# Substitutions in a nanobody against a Helicobacter DinB-like protein

The target is a DinB-like domain-containing protein from Helicobacter.

Target sequence: MQKDILLLMGRYNQSANSAMIEVLEDLDEVALHKDRGLYYKSIIGTMVHYTAGDASFFKDYFASFCENPPSASKIEAMLESPFALKSEIANDATNLFAAREEIDSYILQVIEGIGDFSAIKELAFPWGAMKKPVYQFIFGILNHGTHHRGMIASVLDTLGVQNDFNGALGI

Starting nanobody, numbered sequentially rather than by an antibody scheme: QLQLVESGGGLVQAGGSMRLSCAASGFTLGWAAGWHRQAPGKQRELVAKIFEFFTSYDDSVKGRFTISRDNTKNTVYLQMNSLKVEDTAVYYCAAYSFVNGEVSEYWGQGTQVTVSS

Backbone model:
């Protein structure tokens, strides 16, 4: 049951990001980089933030929940350092969108490879350890993505750009 | 100049509530922040920490204290309810920044919380 719910959330994450990319591809780079007053400034800045987080959390921490973790070589190649995408990805919308799609496929592979979502795990981050059930780690990061897509959707609404990332759930 | 400034401390009766604030200037509160405390004659101890959207609490404060953020003010909060005399301490805000792949730790000056019976 937990695995089915989290796989549904992972598939929603993939579909929602794909739907968002289709909308964002039609905006020019200036519009994507303009400071919109978001915490991470722009549409791209917000997407860079949660993309870098997803890449790093799944590669360096959540993959350890798998018995046989999927290869992280493509994800590692995107990162300049922990929680930071390479500048050629972060500064170029086309590269960022391609990276997002690769990360979303990797996320599903990691979730599929987890056997026990109720297991309590301690993750040793550079700023300290956190001890939680596996499902809370996975739920938290996927919910974080929904939060930031909602922020981007709000900006798109003010620009008159049609969007429906909620409909990507498909249930 | 990078600064963390705590506020909101003071004197409160046991059973009462208080909210501490920690405003960052010169940098954005990024992935991680936390609250620590140091009681008289004791070592500084972690009270609560937040990693973007994950939170963690010392067992002595679970259910009574809540850490949160307001991104619009670049501020992290500690809401303290059902205060006890043993919560008396200087409370310090900590934040973590990533520069060149290294973690840097920043501290505020501290704010006194005194819980009277």
């Amino acid at each position: 049951m937990q695995k089915d719910i989290l796989l549904l959330m992972g598939r929603y994450n993939q579909s929602a990001n794909s739907a968002m990319i289709e909308v964002l591809e039609d905006l020019d780079e200036v519009a994507l980089h303009k400071d919109r007053g978001l915490y991470y400034k722009s549409i791209i800045g917000t997407m860079v933030h949660y993309t870098a987080g997803d890449a790093s959390f799944f590669k360096d921490y959540f993959a350890s929940f798998c018995e046989n973790p999927p290869s992280a070589s493509k994800i590692e190649a995107m990162l300049e350092s922990p929680f930071a995408l390479k500048s050629e990805i972060a500064n170029d919308a086309t590269n960022l969108f391609a990276a997002r799609e690769e990360i979303d496929s990797y996320i599903l592979q990691v979730i599929e490879g987890i056997g026990d979502f109720s297991a309590i795990k301690e993750l040793a981050f550079p700023w300290g350890a956190m001890k939680k059930p596996v499902y809370q780690f996975i739920f938290g990061i996927l919910n974080h993505g929904t939060h930031h897509r909602g922020m981007i959707a709000s900006v798109l609404d003010t620009l008159g750009v049609q969007n429906d990332f909620n409909g990507a759930l498909g249930i | 100049q990078l600064q963390l400034v705590e506020s909101g401390g003071g004197l409160v009766q046991a059973g009462g509530s208080m909210r501490l604030s920690c405003a960052a200037s010169g940098f954005t509160l990024g992935w991680a922040a936390g609250w620590h405390r140091q009681a008289p004659g004791k070592q500084r101890e972690l009270v609560a920490k937040i990693f973007e959207f994950f939170t963690s609490y010392d067992d002595s404060v679970k259910g009574r204290f809540t850490i949160s953020r307001d991104n619009t003010k670049n501020t992290v909060y500690l809401q303290m309810n059902s205060l006890k005399v043993e919560d008396t301490a200087v409370y310090y805000c900590a934040a973590y920044s990533f520069v060149n792949g290294e973690v840097s730790e920043y501290w505020g000056q501290g704010t006194q919380v005194t819980v009277s019976s």

Every structure and outcome here comes from computational prediction, and none from an experiment.

## Glycine in place of Tyr96

Glycine in place of Tyr96, in the binder's CDR3, is predicted to destabilize the complex severely. The tyrosine rests against the target's Trp127, and without it no reliable binding arrangement emerges. Glycine removes the ring and loosens the backbone, either of which could be responsible. The starting design remains the incumbent, the best design so far.

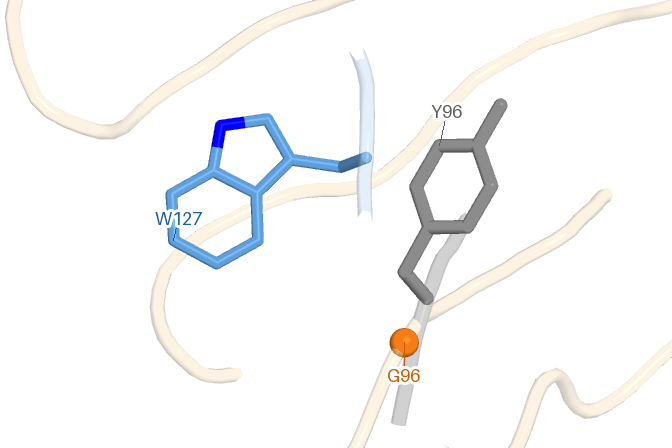
Glycine in place of Tyr96 beside target Trp127, with the old side chain gray, the new residue orange and the target blue. The close-ups each come from a single predicted structure, whose polar contacts are dashed; the text follows the consensus of the predictions, so the two can differ.

## Aspartate in place of Ser97

Aspartate in place of Ser97, also in CDR3, leaves predicted binding about the same. Neither residue makes a consistent contact with the target, which probably explains why the added charge is tolerated. The incumbent stays.

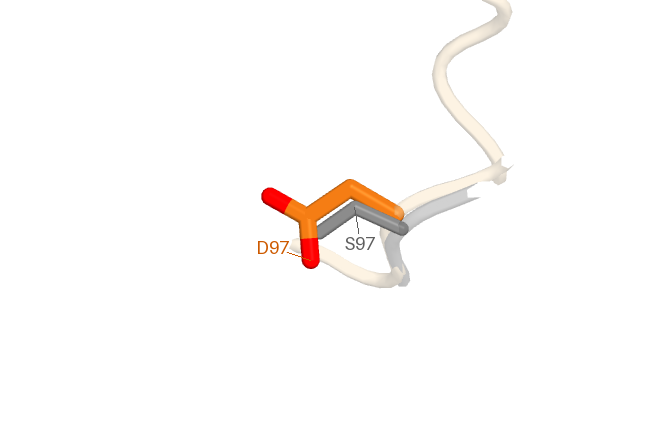
Aspartate in place of Ser97, with no target residue near enough to draw.

## Serine in place of Lys49

With serine in place of Lys49 in CDR2, the nanobody is predicted to bind more tightly. Lysine hydrogen-bonds to the backbone of target Ala129 and lies against Met130, whereas serine only grazes the target's Trp127 and Met130. Meanwhile, binder Phe54 gains contact with target Phe57.

Giving up a hydrogen bond can therefore pay, perhaps because fitting a long, charged side chain beside these nonpolar residues costs more than the bond returns. This candidate becomes the incumbent.

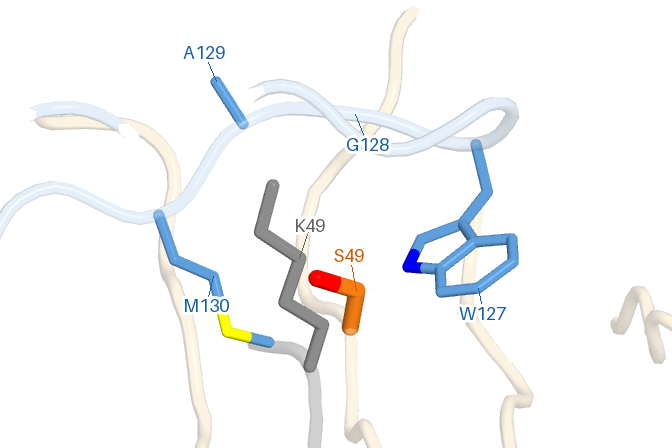
Serine in place of Lys49, alongside target residues Trp127 through Met130.

## Isoleucine in place of Phe54

Predicted binding is much weaker with isoleucine in place of Phe54 in CDR2. The phenylalanine sits among the target's Phe57, Met130, Lys132 and Phe137, while the isoleucine candidate cannot be placed with confidence and is dropped. Hydrophobicity alone seems insufficient: this site may need the reach and flat face of a ring.

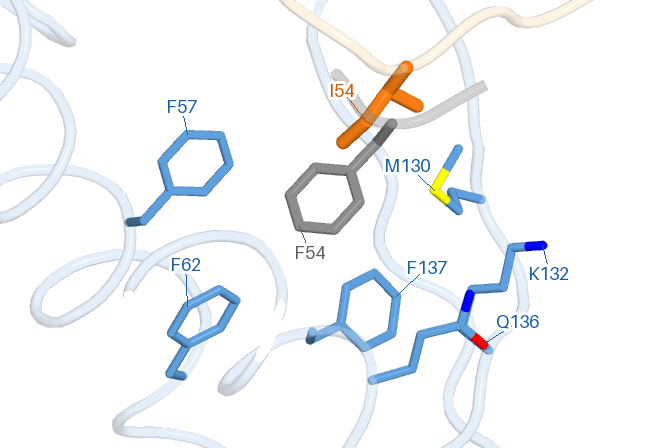
Isoleucine in place of Phe54, among target residues including Phe57, Met130, Lys132 and Phe137.

## Leucine in place of Ser49, proline in place of Phe53

Leucine in place of Ser49 and proline in place of Phe53, both in CDR2, are together predicted to boost binding greatly. Leucine packs against target Trp127 and Met130, which serine hardly reaches. Proline keeps the phenylalanine's contacts with Gly140, Ile141 and His144 on a target helix.

Elsewhere, binder Trp31 meets target His144, binder Glu52 hydrogen-bonds to target His148, and binder Phe54 reaches target Ile141. A compact, rigid proline may let the loop settle closer while leucine fills nonpolar space, but their contributions cannot be separated. Both are carried forward.

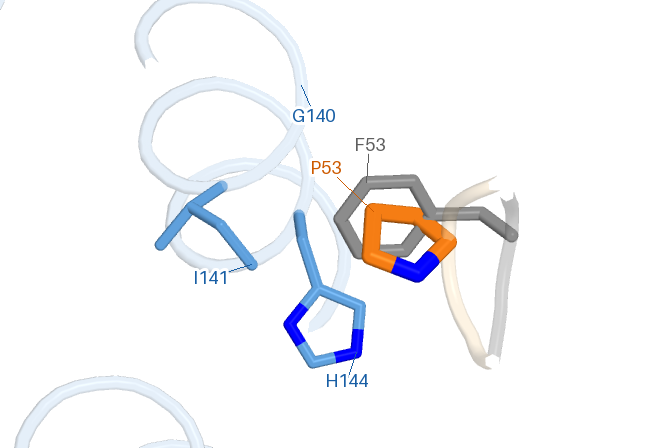
Proline in place of Phe53, facing target Gly140, Ile141 and His144.

## Isoleucine in place of Leu29, leucine in place of Phe98

Isoleucine in place of Leu29 in CDR1, with leucine in place of Phe98 in CDR3, makes little difference to predicted binding. Residue 29 bonds to target Tyr39 through its backbone, and does so with either side chain.

Phe98 lies against target Pro82, Phe83 and Trp127, while leucine merely brushes Pro82, Phe83 and Ala84. Binder Leu49 adds contact with target Gly128. Either the ring at 98 contributes little or its loss is offset. Neither substitution is kept.

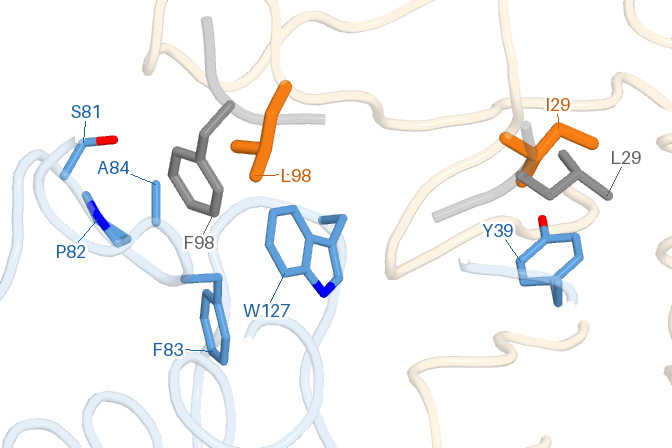
Leucine in place of Phe98 and isoleucine in place of Leu29, with target residues including Tyr39, Pro82, Phe83 and Trp127.

## Tyrosine in place of Thr28, valine in place of Phe54, isoleucine in place of Thr55

This candidate puts tyrosine in place of Thr28 in CDR1, with valine in place of Phe54 and isoleucine in place of Thr55 in CDR2, and is predicted to bind far more weakly. In the incumbent, Thr28 touches target Tyr39, the Thr55 backbone bonds to target Lys132, and Phe54 fills a site that includes target Phe57, Phe62, Phe137 and Ile141.

The candidate has no dependable modelled position and is set aside. Given the result with isoleucine at 54, losing that ring is a plausible cause, though the other substitutions may contribute.

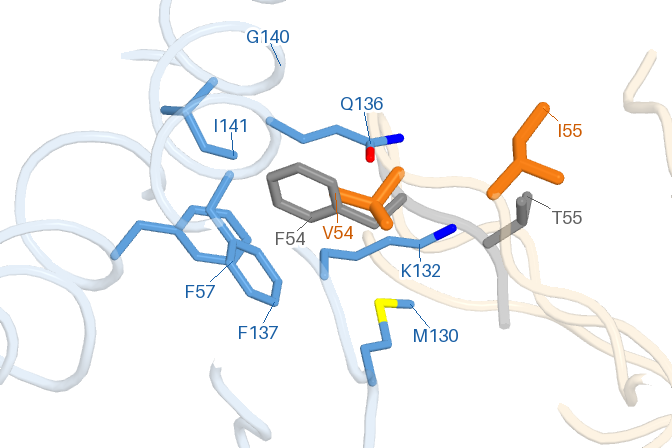
Valine in place of Phe54 and isoleucine in place of Thr55, near target residues including Phe57, Lys132, Phe137 and Ile141.

## Aspartate in place of Ser56

Predicted binding is essentially unchanged by aspartate in place of Ser56 in CDR2. Aspartate keeps the contact with target Met130 and adds a hydrogen bond to the backbone of target Lys131. That bond may only repay the cost of stripping water from a carboxylate. Serine stays.

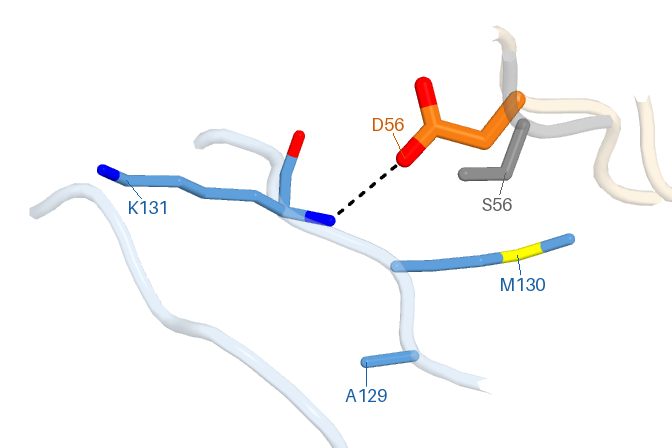
Aspartate in place of Ser56, beside target Ala129, Met130 and Lys131.

## Isoleucine in place of Leu29, threonine in place of Leu49, aspartate in place of Ser97

Combining isoleucine in place of Leu29, threonine in place of Leu49 and aspartate in place of Ser97 is predicted to stabilize the complex. Residue 29 keeps its backbone bond to target Tyr39, and residue 97 still has no lasting target contact. Threonine exchanges leucine's packing against target Trp127 and Met130 for a hydrogen bond to Trp127.

That bond from a small, uncharged side chain is an appealing explanation, although threonine is not tested alone. All three substitutions enter the new incumbent.

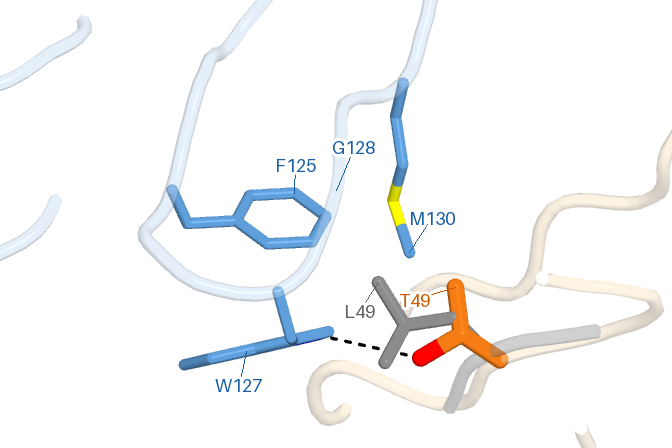
Threonine in place of Leu49, with target Phe125, Trp127, Gly128 and Met130.

## Histidine in place of Pro53

Histidine in place of Pro53 is predicted to diminish binding sharply. Proline fits against target Gly140, Ile141 and His144, but histidine finds no stable partner and the nanobody shifts. Hydrogen bonds from binder Thr49 to target Trp127 and from binder Glu52 to target Tyr40 disappear, as does binder Phe51's contact with target Phe83.

Phenylalanine occupies this site in earlier designs, so size alone is an unlikely explanation. Histidine's polarity and the loss of proline's rigidity may both matter. Proline is retained.

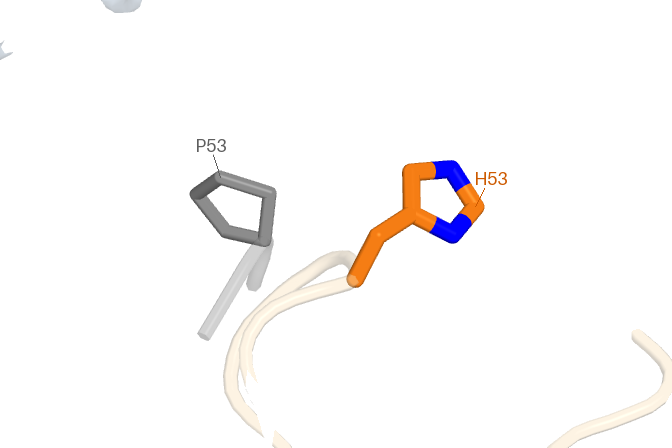
Histidine in place of Pro53, with the old binder overlaid on the new pose and no target residue near enough to draw.

## Valine in place of Thr28, leucine in place of Gly101

With valine in place of Thr28 in CDR1 and leucine in place of Gly101 in CDR3, predicted binding holds level. Valine meets target Tyr39 as the similarly shaped threonine does. Leucine lies against target Ser81 and Pro82, where glycine only skims Ser81, but the extra contact brings no evident benefit. The incumbent stands.

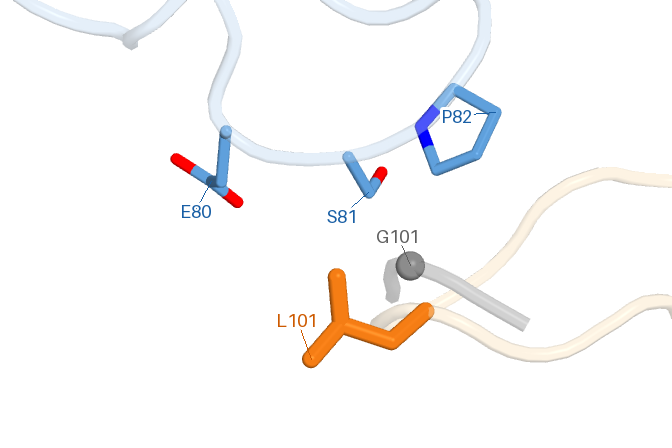
Leucine in place of Gly101, near target Glu80, Ser81 and Pro82.

## Leucine in place of Gly101

On its own, leucine in place of Gly101 has no appreciable effect on predicted binding. Glycine's light touch on target Ser81 becomes a light touch on Ser81 and Pro82, suggesting a peripheral position where little surface is buried. Glycine stays.

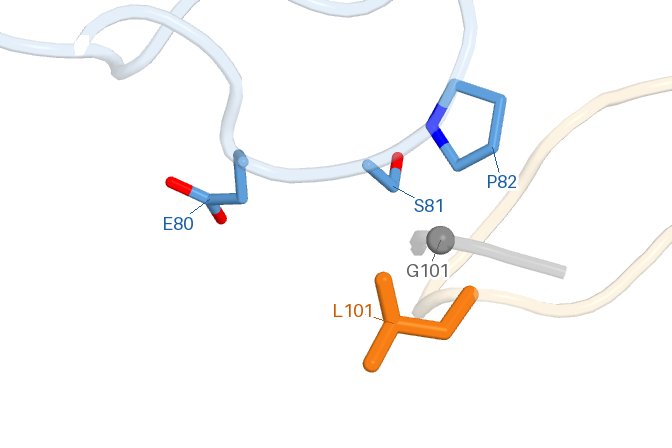
Leucine in place of Gly101 as a single substitution, with target Glu80, Ser81 and Pro82.

## Leucine in place of Ile29, lysine in place of Thr49

Leucine in place of Ile29 and lysine in place of Thr49 restore starting residues, and predicted binding is weaker. The backbone bond from residue 29 to target Tyr39 persists. Lysine gives up the bond to target Trp127, instead bonding to the backbone of Gly128 and Ala129 and leaning on Met130.

Binder Val103 also loses target Trp127, although binder Arg69 and Phe98 gain packing against target Tyr39 and Pro126, respectively. The result fits the earlier suggestion that lysine suits position 49 poorly. The candidate is dropped.

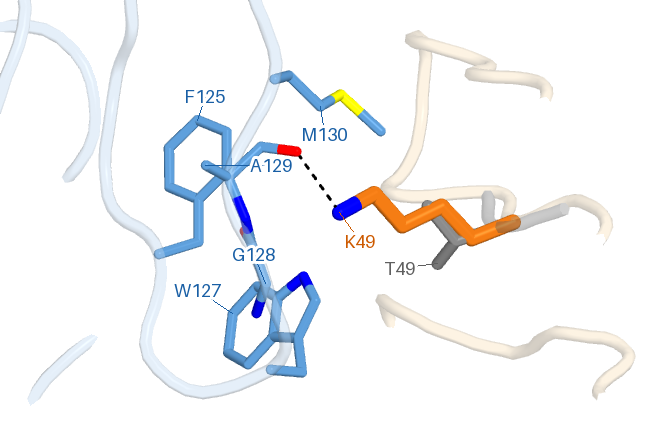
Lysine in place of Thr49, beside target Phe125, Trp127, Gly128, Ala129 and Met130.

## Lysine in place of Thr49, leucine in place of Phe51

Pairing lysine in place of Thr49 with leucine in place of Phe51, both in CDR2, is predicted to destabilize the complex. Lysine again trades target Trp127 for Gly128, Ala129 and Met130, and binder Phe98 again gains target Pro126. Leucine keeps the ring's contacts with target Phe57, Phe125, Trp127 and Met130 but misses Phe83.

Lysine could account for the decline, so leucine's own effect is uncertain. Neither is adopted.

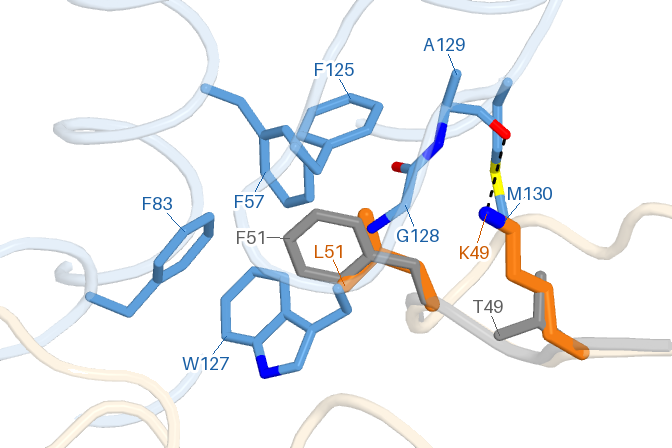
Leucine in place of Phe51 and lysine in place of Thr49, with target residues including Phe57, Phe83, Trp127 and Met130.

## Tyrosine in place of Phe51 and of Gly101

The candidate with tyrosine in place of both Phe51 and Gly101 is predicted to bind more weakly. Tyr51 keeps the aromatic contacts, loses target Met130, and gains packing and a hydrogen bond with target Tyr61. Tyr101 bonds to target Glu76 and rests on Ser81 and Pro82.

These mostly added contacts do not explain the decline. One possibility is that a hydroxyl is costly to bury in the aromatic cluster around residue 51. The incumbent is unchanged.

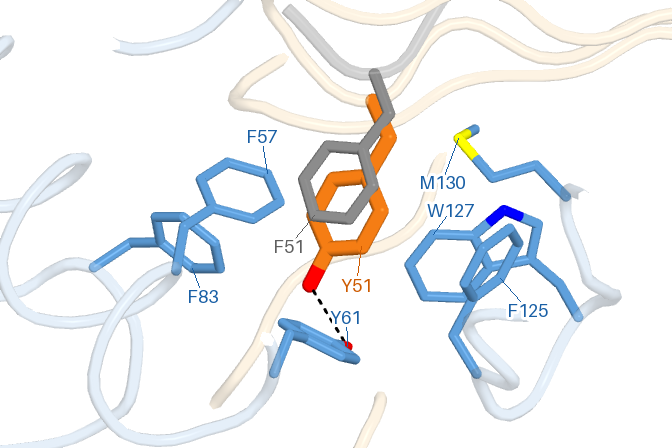
Tyrosine in place of Phe51, among target Phe57, Tyr61, Phe83, Phe125, Trp127 and Met130.

## Glutamine in place of Ile50, threonine in place of Ser56

Glutamine in place of Ile50 and threonine in place of Ser56, both in CDR2, are predicted to diminish binding. Residue 50 loses its faint contact with target Met130, and residue 56 goes from packing against Met130 to grazing it and Ala129. Binder Thr49 also loses its bond to target Trp127, hinting that one or both substitutions disturb how CDR2 sits. Both are discarded.

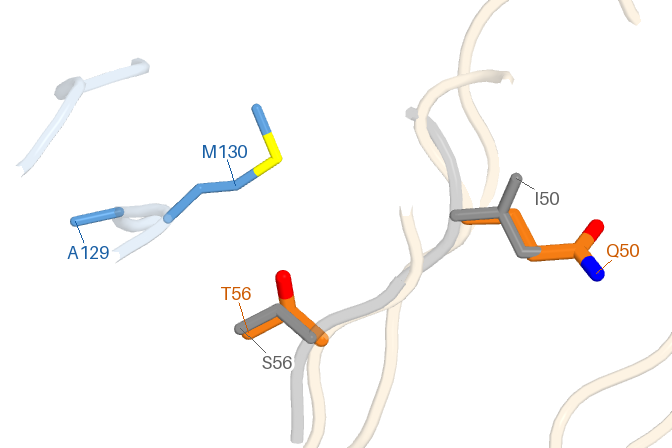
Threonine in place of Ser56 and glutamine in place of Ile50, near target Ala129 and Met130.

## Isoleucine in place of Ala32, histidine in place of Glu52

Isoleucine in place of Ala32 in CDR1, together with histidine in place of Glu52 in CDR2, is predicted to destabilize the complex greatly. Residue 32 still touches target Trp127. Glutamate hydrogen-bonds to target Tyr40, His49, His144 and His148, whereas histidine retains only His49 and His144.

Binder Thr28 and Trp31 lose target Tyr39 and His144, respectively, and binder Thr49 loses its bond to Trp127. New contacts from binder Phe51 to target Tyr61 and from binder Arg69 to target Tyr40 do not compensate. A carboxylate probably suits this histidine cluster better, but added bulk at 32 may also hurt. The incumbent stays.

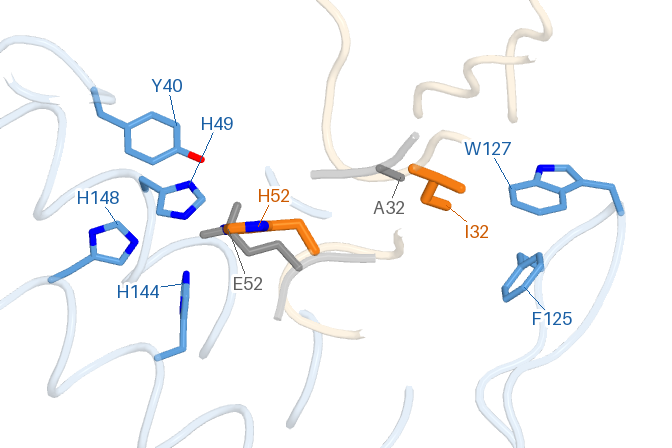
Histidine in place of Glu52 and isoleucine in place of Ala32, with target residues including Tyr40, His49, Trp127, His144 and His148.

## The final design

The best design overall has isoleucine in place of Leu29, threonine in place of Lys49, proline in place of Phe53 and aspartate in place of Ser97. It is predicted to bind much more tightly than the starting nanobody, and its interface is modelled with confidence.

Final sequence: QLQLVESGGGLVQAGGSMRLSCAASGFTIGWAAGWHRQAPGKQRELVATIFEPFTSYDDSVKGRFTISRDNTKNTVYLQMNSLKVEDTAVYYCAAYDFVNGEVSEYWGQGTQVTVSS

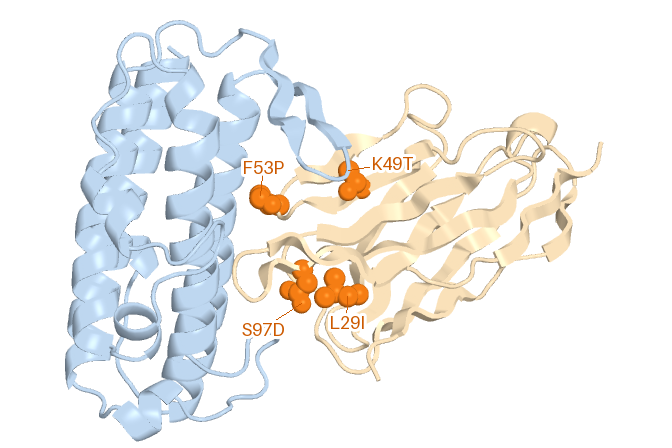
The whole final complex, with the target pale blue, the binder pale orange and side chains that differ from the start as orange spheres.

## What this target wants from a binder

The predictions favor an interface centered on CDR2, with phenylalanine at 54 in the hydrophobic site around target Phe57 and Phe137, and proline at 53 against the helix bearing target Gly140. Position 49 does best with an uncharged side chain, such as a threonine that bonds to target Trp127. Combined substitutions also point, less firmly, to phenylalanine at 51 among the target's aromatic rings and glutamate at 52 facing its histidines.

Outside CDR2, the predictions favor keeping Tyr96 against target Trp127. Binder Trp31 and the CDR1 and framework contacts with target Tyr39 also form part of the modelled interface, though their importance is not isolated. Binder positions 28, 29, 97, 98 and 101 appear to tolerate some variation.

The predictions argue against glycine at 96, lysine at 49, histidine at 53 and branched aliphatic residues at 54. They also give little reward for extra contacts at the periphery, favoring instead a close chemical and geometric fit in CDR2.